# Mutating a minibinder against ribosome-recycling factor

The target was ribosome-recycling factor from Alphaproteobacteria.

Target sequence: MNFDELNNKMNSSITHFEKELSSLRTSRANPTILDNVLVDAYGSKTPINQLGNISVPDPSTITIQVWDSNLIKSIENSIIESSLGINPQSDGTLIRLPIPKLSEERRQELTKVASQYSESAKVSIRNIRREAIDNEKNEKKENKTSEDELKKNSNKIQEITDQYIKKIDSIYEKKKKDILTV

Starting binder: SKEERIAELKKQIAALKKFLKNMRKNVREFIKTMGPSDPEARRAAIKNYKSAFRSHLRELRSLIAELKALQ

The two are predicted to dock like this:
């Protein structure tokens, strides 16, 4: 049994889950909300962190110290056109992004979405486990492996599965804390 | 066309060279005006600048190589 392939498939589910969680905007200023904003710079779609220094001077504000003043307007337009609901305010080469607070109702809604993402990730992990176990059963049925090897490999597959389920729970609880923190 | 791509590449290269020149100048000035009160923030800003500068240089080299291949 190639357990490296099993781990690779399960890690892909974790990566997808983490990407889904990163799309959930929270009340806290976090520079990662800008990771998906691309600016047309010199004919290339460029992330903001390659055009300026991103800082969080307080929990409700993101600032961008832009390295080339010619890009101020392009950066502002890209942020406005994103779905972040943030209105940039420029002062010289500094762009300020005020982050509005989320209501308690909105925070609860976001935790529900995060929970749904975590359950989808767990389903993906369990499907990968099922496919791996079914493959081991077929190899035993075809006399390529023994009953003892089937049991040994199935136990290892379940052990690995449990590790990834625990990891999903840990990632979810961390995001839930971030969402609920005022 | 080939001619249109060559013209586009020349514009992109010129714009990227100008951006890199402005970036180096403005970051140097920004670093000079940073106070010593937050050395961690200063260190992070320098790290971010260096990483971005290397990425843009890599892009510039790629554009120049493409232009040479078309000429």
């Amino acid at each position: 049994m190639n357990f490296d392939e099993l781990n690779n498939k399960m890690n892909s589910s974790i990566t997808h889950f983490e990407k889904e969680l990163s799309s959930l905007r929270t009340s806290r200023a976090n520079p990662t909300i800008l990771d998906n904003v691309l600016v047309d710079a010199y004919g290339s779609k460029t992330p903001i962190n390659q055009l300026g220094n991103i800082s969080v001077p307080d929990p409700s504000t993101i600032t961008i110290q832009v390295w080339d003043s010619n890009l101020i307007k392009s950066i502002e337009n890209s942020i406005i056109e994103s779905s972040l609901g943030i209105n940039p305010q420029s002062d010289g080469t500094l762009i300020r992004l005020p982050i509005p607070k989320l209501s308690e109702e909105r925070r609860q809604e976001l935790t529900k979405v995060a929970s749904q993402y975590s359950e989808s990730a767990k389903v993906s992990i369990r499907n990968i486990r099922r496919e791996a176990i079914d493959n081991e059963k077929n190899e035993k049925k075809e006399n390529k492996t023994s009953e003892d090897e089937l049991k040994k490999n199935s136990n290892k597959i379940q052990e690995i599965t449990d590790q990834y389920i625990k990891k999903i729970d840990s990632i979810y609880e961390k995001k839930k804390k971030d969402i609920l923190t005022v | 066309s080939k001619e249109e791509r060559i013209a586009e590449l020349k514009k992109q290269i010129a714009a990227l060279k100008k951006f890199l020149k402005n970036m180096r100048k403005n970051v140097r000035e920004f670093i000079k005006t940073m106070g010593p009160s937050d050395p961690e923030a200063r260190r992070a800003a320098i790290k971010n600048y260096k990483s971005a500068f290397r990425s843009h240089l890599r892009e510039l080299r790629s554009l120049i190589a493409e232009l040479k291949a078309l000429q």

Every structure and binding outcome here came from computational prediction, not from measurement.

## Asparagine for Gln12, glycine for Ala15

The first candidate put asparagine in place of Gln12 and glycine in place of Ala15, both on the binder's first helix. Gln12 had hydrogen-bonded to the backbone of target Gly43, and Ala15 had rested against target Tyr42. The parent sequence remained the better predicted binder. Both new residues only grazed this target loop, perhaps because they were too short to reach it well.

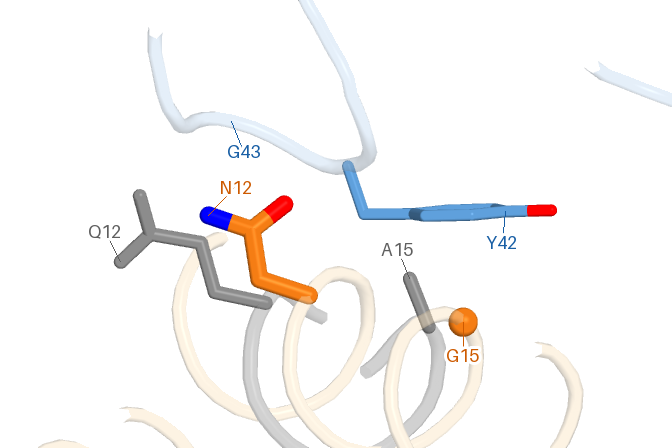
Asparagine and glycine replacing Gln12 and Ala15 near target Tyr42 and Gly43, with old side chains gray, new ones orange and target residues blue. Dashes in these pictures mark polar contacts in a single prediction; the text follows the consensus of the predictions, so the two can differ.

## Glutamate for Ala15, asparagine for Phe19

Next came glutamate in place of Ala15, beside target Tyr42, and asparagine in place of Phe19, whose ring lay against target Tyr42, Leu51, Asp68 and Leu71. This variant was predicted to bind far worse. No reliable complex emerged, though two polar side chains plausibly suited this largely hydrophobic patch poorly.

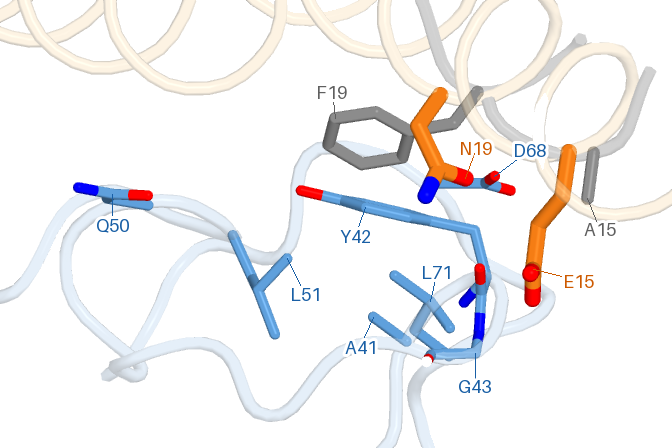
Glu15 and Asn19 overlaid on the parent's pose, near target Tyr42, Leu51, Asp68 and Leu71.

## Leucine for Met23, aspartate for Glu59

This candidate had leucine in place of Met23, which leaned on target Trp67, and aspartate in place of Glu59, a second-helix residue that skimmed target Tyr42 and Ser44. The target was expected to be bound far worse than by the parent. The binder's placement was uncertain, and the old contacts did not explain why such conservative mutations cost so much.

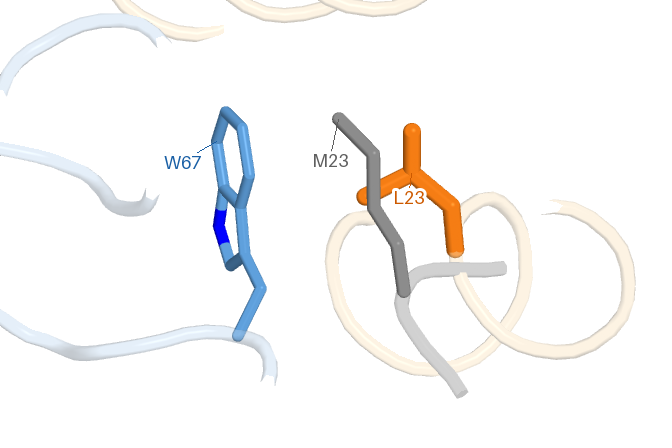
Leucine replacing Met23 beside target Trp67.

## Lysine for Asn22, leucine for Asn26, phenylalanine for His56

Lysine went in place of Asn22, leucine in place of Asn26 and phenylalanine in place of His56. On the target, Asn22 had touched Asp68, Asn26 had hydrogen-bonded to the Trp67 backbone, and His56 to Tyr42 and the Gln50 backbone. The predicted effect was much weaker binding, with no trustworthy pose. Leucine and phenylalanine side chains cannot make those hydrogen bonds, which may have accounted for the loss.

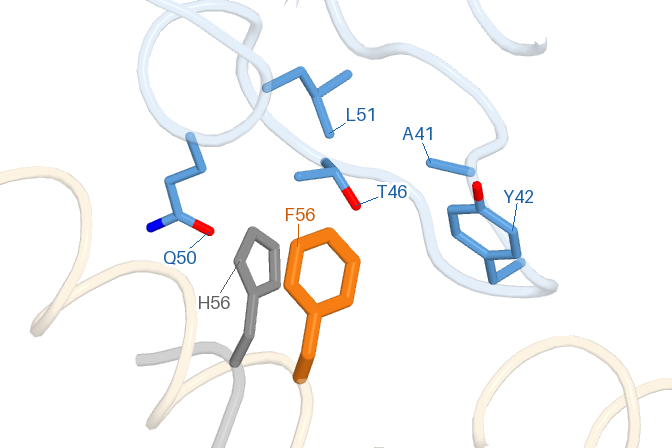
Phenylalanine replacing His56 near target Tyr42, Gln50 and Leu51.

## Arginine for Asn22, histidine for Glu59

Here arginine stood in place of Asn22, next to target Asp68, and histidine in place of Glu59, at the edge of target Tyr42 and Ser44. The modelled association improved, and this candidate became the parent sequence.

Arg22 formed a salt bridge with target Asp68 and a hydrogen bond to Tyr42, while His59 settled against Ser44. These gains apparently outweighed losing Gln12's hydrogen bond and Phe19's contact with target Leu51. A long, positive side chain suits an acidic partner, but neither mutation was tested alone.

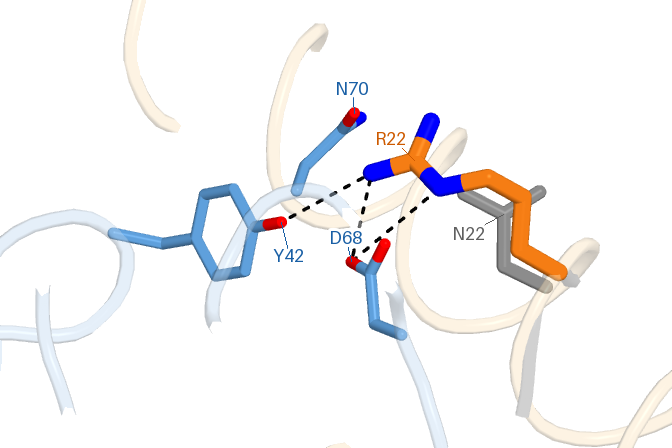
Arginine replacing Asn22 near target Tyr42, Asp68 and Asn70.

## Tryptophan for Phe19, glutamine for Asn48, methionine for Ala52

The next candidate carried tryptophan in place of Phe19, glutamine in place of Asn48 and methionine in place of Ala52. Phe19 had contacted target Tyr42, Asp68 and Leu71. On the second helix, Asn48 had hydrogen-bonded to the backbone of target Asn49, and Ala52 had sat against target Gln50 and Trp67. The computed verdict was sharply reduced binding. No dependable pose resulted, and three larger side chains may have crowded the interface.

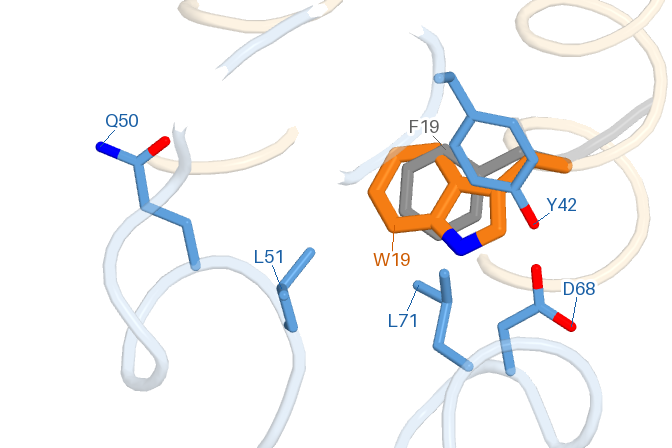
Trp19 overlaid on the parent's pose, near target Tyr42, Leu51, Asp68 and Leu71.

## Glycine for Ala15, valine for Ala41

Glycine in place of Ala15, which touched target Tyr42, was paired with valine in place of binder Ala41, which had no consistent target contact. The parent was still predicted to be the better binder. Gly15 hardly met Tyr42, although Gln12 now packed against it, and Val41 found no steady partner. These contacts left the cause unclear.

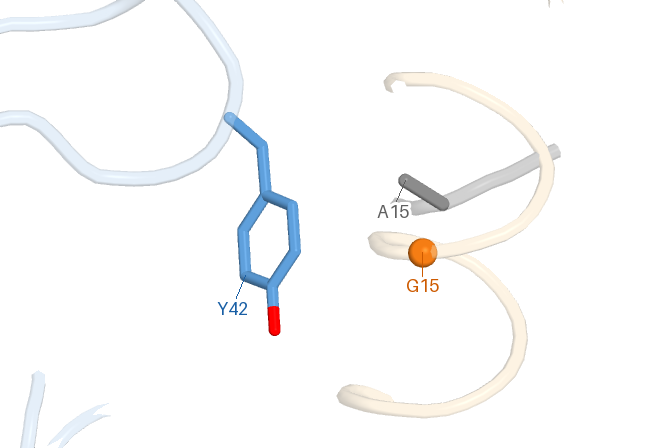
Glycine replacing Ala15 beside target Tyr42.

## Isoleucine for Phe19, valine for Ala52

This candidate put isoleucine in place of Phe19, against target Tyr42, Asp68 and Leu71, and valine in place of Ala52, against target Gln50 and Trp67. It bound far worse in the prediction and lacked a convincing pose. Both sites stayed hydrophobic, so shape probably mattered, whether through the missing flat ring or the added bulk at 52.

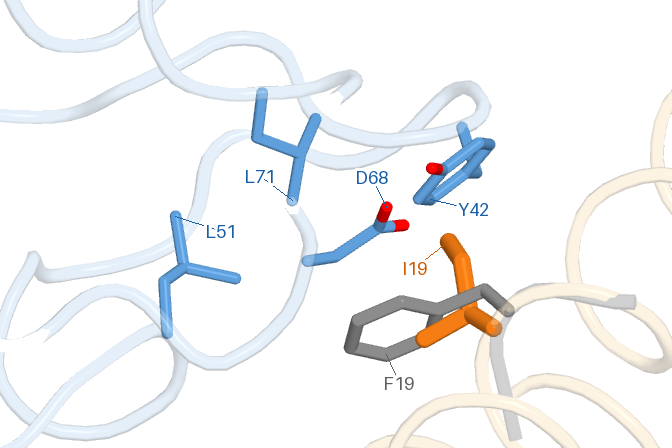
Ile19 overlaid on the parent's pose, near target Tyr42, Leu51, Asp68 and Leu71.

## Arginine for Gln12, glutamine for Asn26, valine for Ala52

Arginine went in place of Gln12, glutamine in place of Asn26 and valine in place of Ala52. On the target, Gln12 had brushed Tyr42 and Gly43, Asn26 had bonded to the Trp67 backbone, and Ala52 had nestled against Gln50 and Trp67. The target was predicted to be held much less well than by the parent. Without a reliable structure, the recurring Val52 was only a suspect.

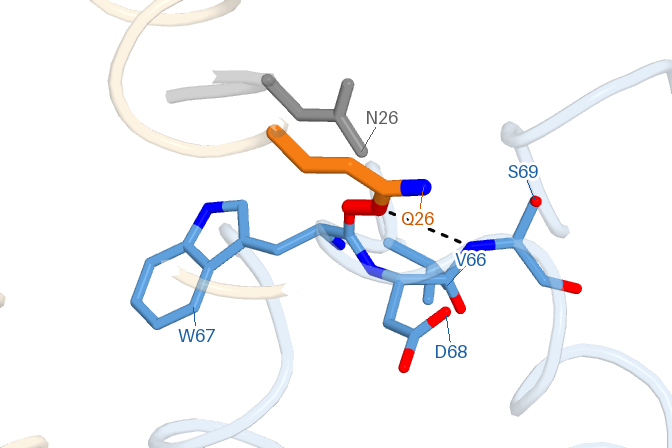
Glutamine replacing Asn26 near target Val66, Trp67 and Asp68.

## Valine for Ala52, glycine for Ser55

Valine in place of Ala52, beside target Gln50 and Trp67, came with glycine in place of Ser55, which only skimmed Gln50. The expected effect was far weaker binding, and the pose was unresolved. Valine may have been too bulky, though glycine could also have loosened the helix.

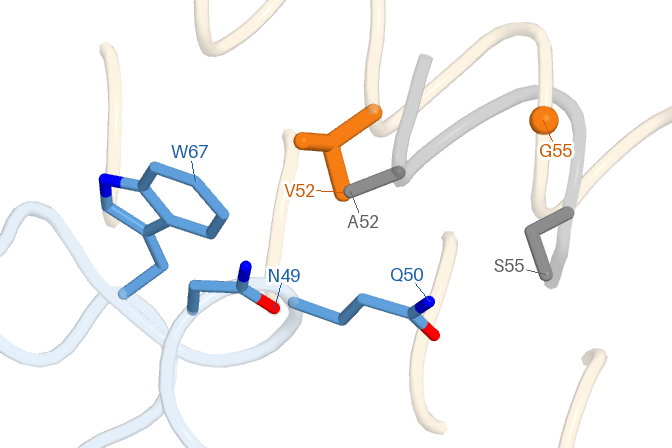
Valine and glycine replacing Ala52 and Ser55 near target Asn49, Gln50 and Trp67.

## Tryptophan for Gln12, isoleucine for Ala52, phenylalanine for His59

This candidate had tryptophan in place of Gln12, isoleucine in place of Ala52 and phenylalanine in place of His59. The old residues had, respectively, grazed target Tyr42 and Gly43, packed against Gln50 and Trp67, and rested on Ser44. The modelled association deteriorated badly, leaving no credible pose. Every enlargement of Ala52 had coincided with a large drop, suggesting a tight space, although other mutations always accompanied it.

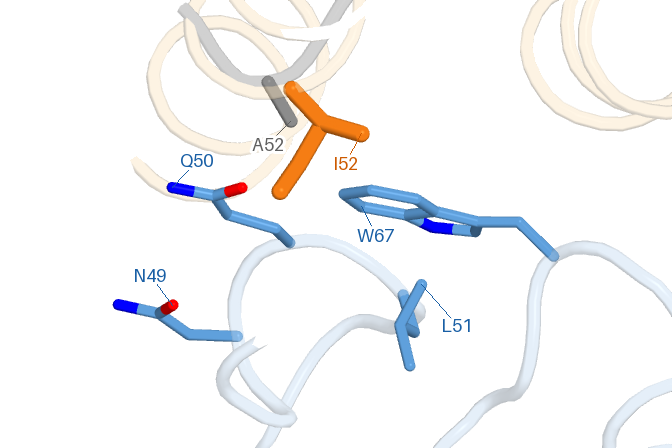
Ile52 overlaid on the parent's pose, near target Gln50 and Trp67.

## Isoleucine for Met23 and Val27

Isoleucine went in place of both Met23 and Val27, two first-helix residues lying against target Trp67. The predicted verdict was reduced binding. Both isoleucines still touched Trp67, so the contacts offered no explanation, although the finer fit around its ring may have suffered.

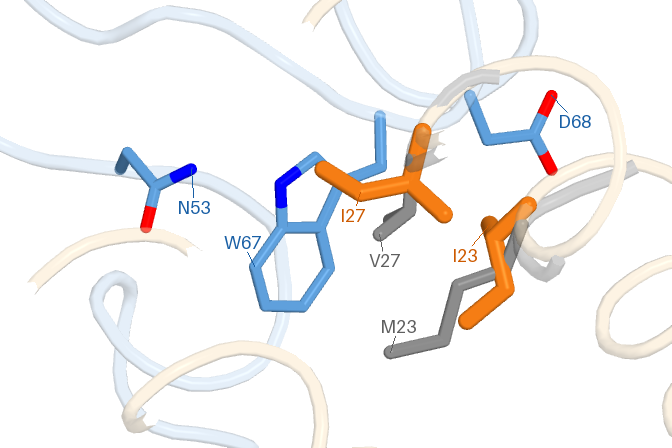
Isoleucines replacing Met23 and Val27 near target Asn53, Trp67 and Asp68.

## Alanine for Met23, asparagine for His56

Alanine in place of Met23, a neighbor of target Trp67, was combined with asparagine in place of His56, which hydrogen-bonded to the target's Gln50 backbone. The parent was the better predicted binder by a wide margin. Ala23 and Asn56 scarcely reached those partners, and Arg22 lost its hydrogen bond to target Tyr42. Asparagine may have been too short to substitute for histidine.

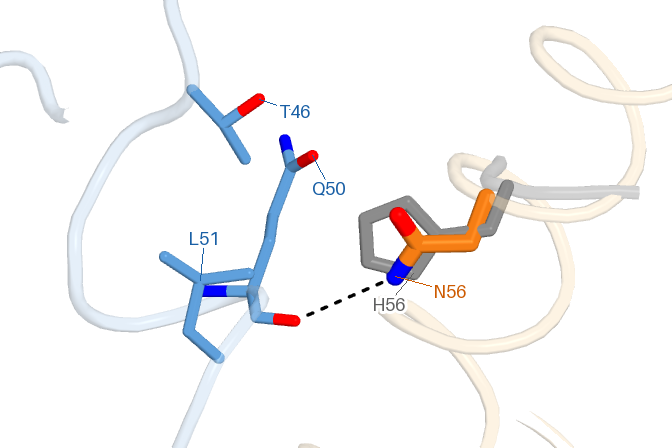
Asparagine replacing His56 near target Thr46, Gln50 and Leu51.

## Asparagine for Arg22, valine for Ala45, threonine for Ser55

This candidate put asparagine in place of Arg22, valine in place of Ala45 and threonine in place of Ser55. Arg22 had engaged target Asp68 and Tyr42, while Ala45 and Ser55 had lightly touched target Asn53 and Gln50, respectively. The variant was computed to bind worse.

Asn22 held no steady contact, Val45 and Thr55 stayed marginal, and binder Tyr49 lost its packing on target Trp67. Gln12 and His59 gained contacts with target Tyr42, but these apparently could not offset the losses, notably the salt bridge.

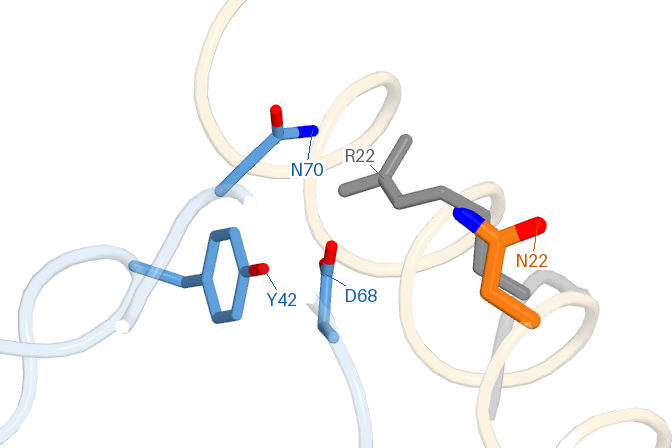
Asparagine replacing Arg22 near target Tyr42, Asp68 and Asn70.

## Glutamine for Asn26, phenylalanine for Tyr49

Glutamine went in place of Asn26, which bonded to the backbone of target Trp67, and phenylalanine in place of binder Tyr49, which packed against that tryptophan. The target was predicted to be bound worse than by the parent. Gln26 touched Trp67 but bonded to the backbone of target Val66 instead, and Phe49 made only slight contact with Trp67. Either the shifted bond or the lost packing could have been responsible.

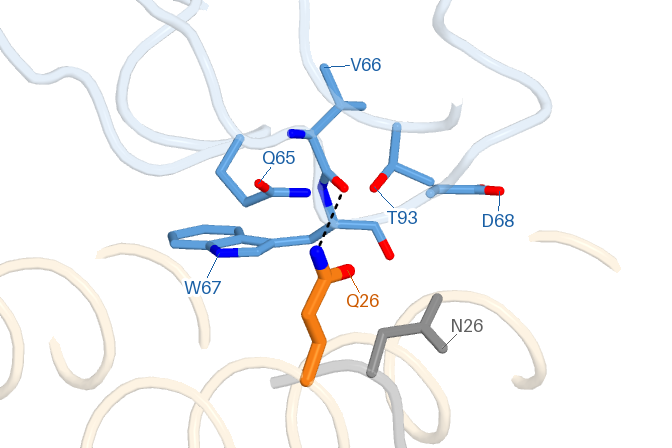
Glutamine replacing Asn26 near target Gln65, Val66 and Trp67.

## Glycine for Ala15, alanine for Met23 and Ser55

Glycine went in place of Ala15, and alanine in place of both Met23 and Ser55. The old residues had packed against target Tyr42, packed against Trp67 and brushed Gln50, respectively. The predicted effect was stronger binding, and all three mutations were kept.

The new residues made little contact themselves, but Gln12 now packed against target Tyr42 and Gly43, and Phe19 regained target Leu51. Smaller side chains may have let the helices settle differently. Gly15 and Ala23 had both appeared in candidates predicted to be weaker, so any benefit seemed to depend on the combination.

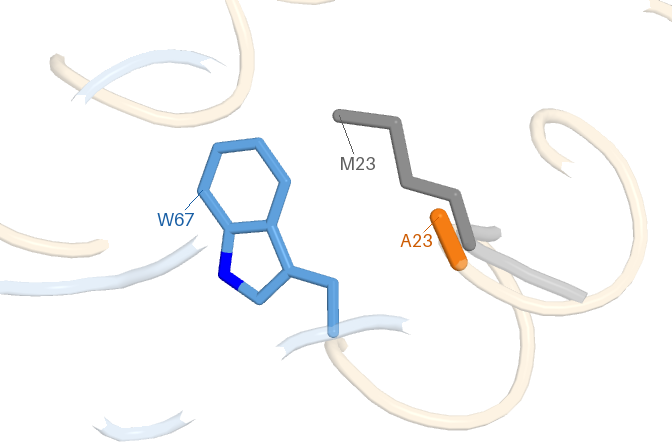
Alanine replacing Met23 beside target Trp67.

## The final design

That last candidate was the best overall, with a confidently modelled interface and far better predicted binding than the start. It carried Gly15, Arg22, Ala23, Ala55 and His59.

Final binder: SKEERIAELKKQIAGLKKFLKRARKNVREFIKTMGPSDPEARRAAIKNYKSAFRAHLRHLRSLIAELKALQ

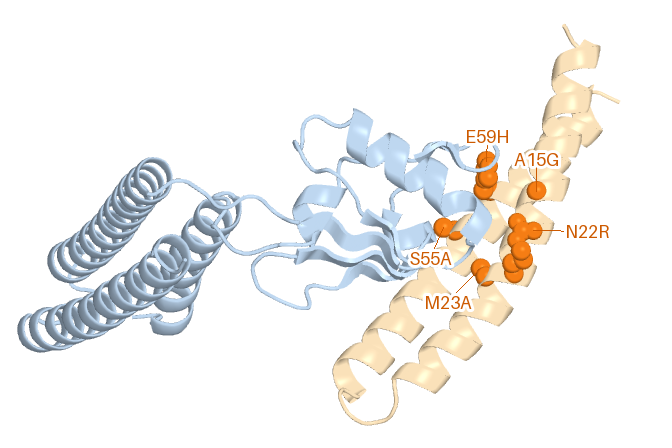
The final complex, with the target pale blue, the binder pale orange and side chains that differ from the start as orange spheres.

## What this target wants

The predictions favored hydrophobic packing around two aromatic target residues. Binder Leu16 and Phe19 covered target Tyr42, with the phenylalanine also reaching Leu51 and Leu71. Binder Val27, Phe30, Tyr49 and Ala52 surrounded target Trp67.

They also favored polar side chains of the right reach: arginine at 22 for target Asp68, asparagine at 26 for the Trp67 backbone, asparagine at 48 for Asn49, Gly52 and Asn53, and histidines at 56 and 59 for the Gln50 and Tyr42 backbones. Small residues at binder positions 15, 23 and 55 did well together.

Although no mutation was tested alone, the predictions argued against enlarging binder Ala52, replacing Phe19 or His56, changing Asn26, or giving up Arg22's salt bridge.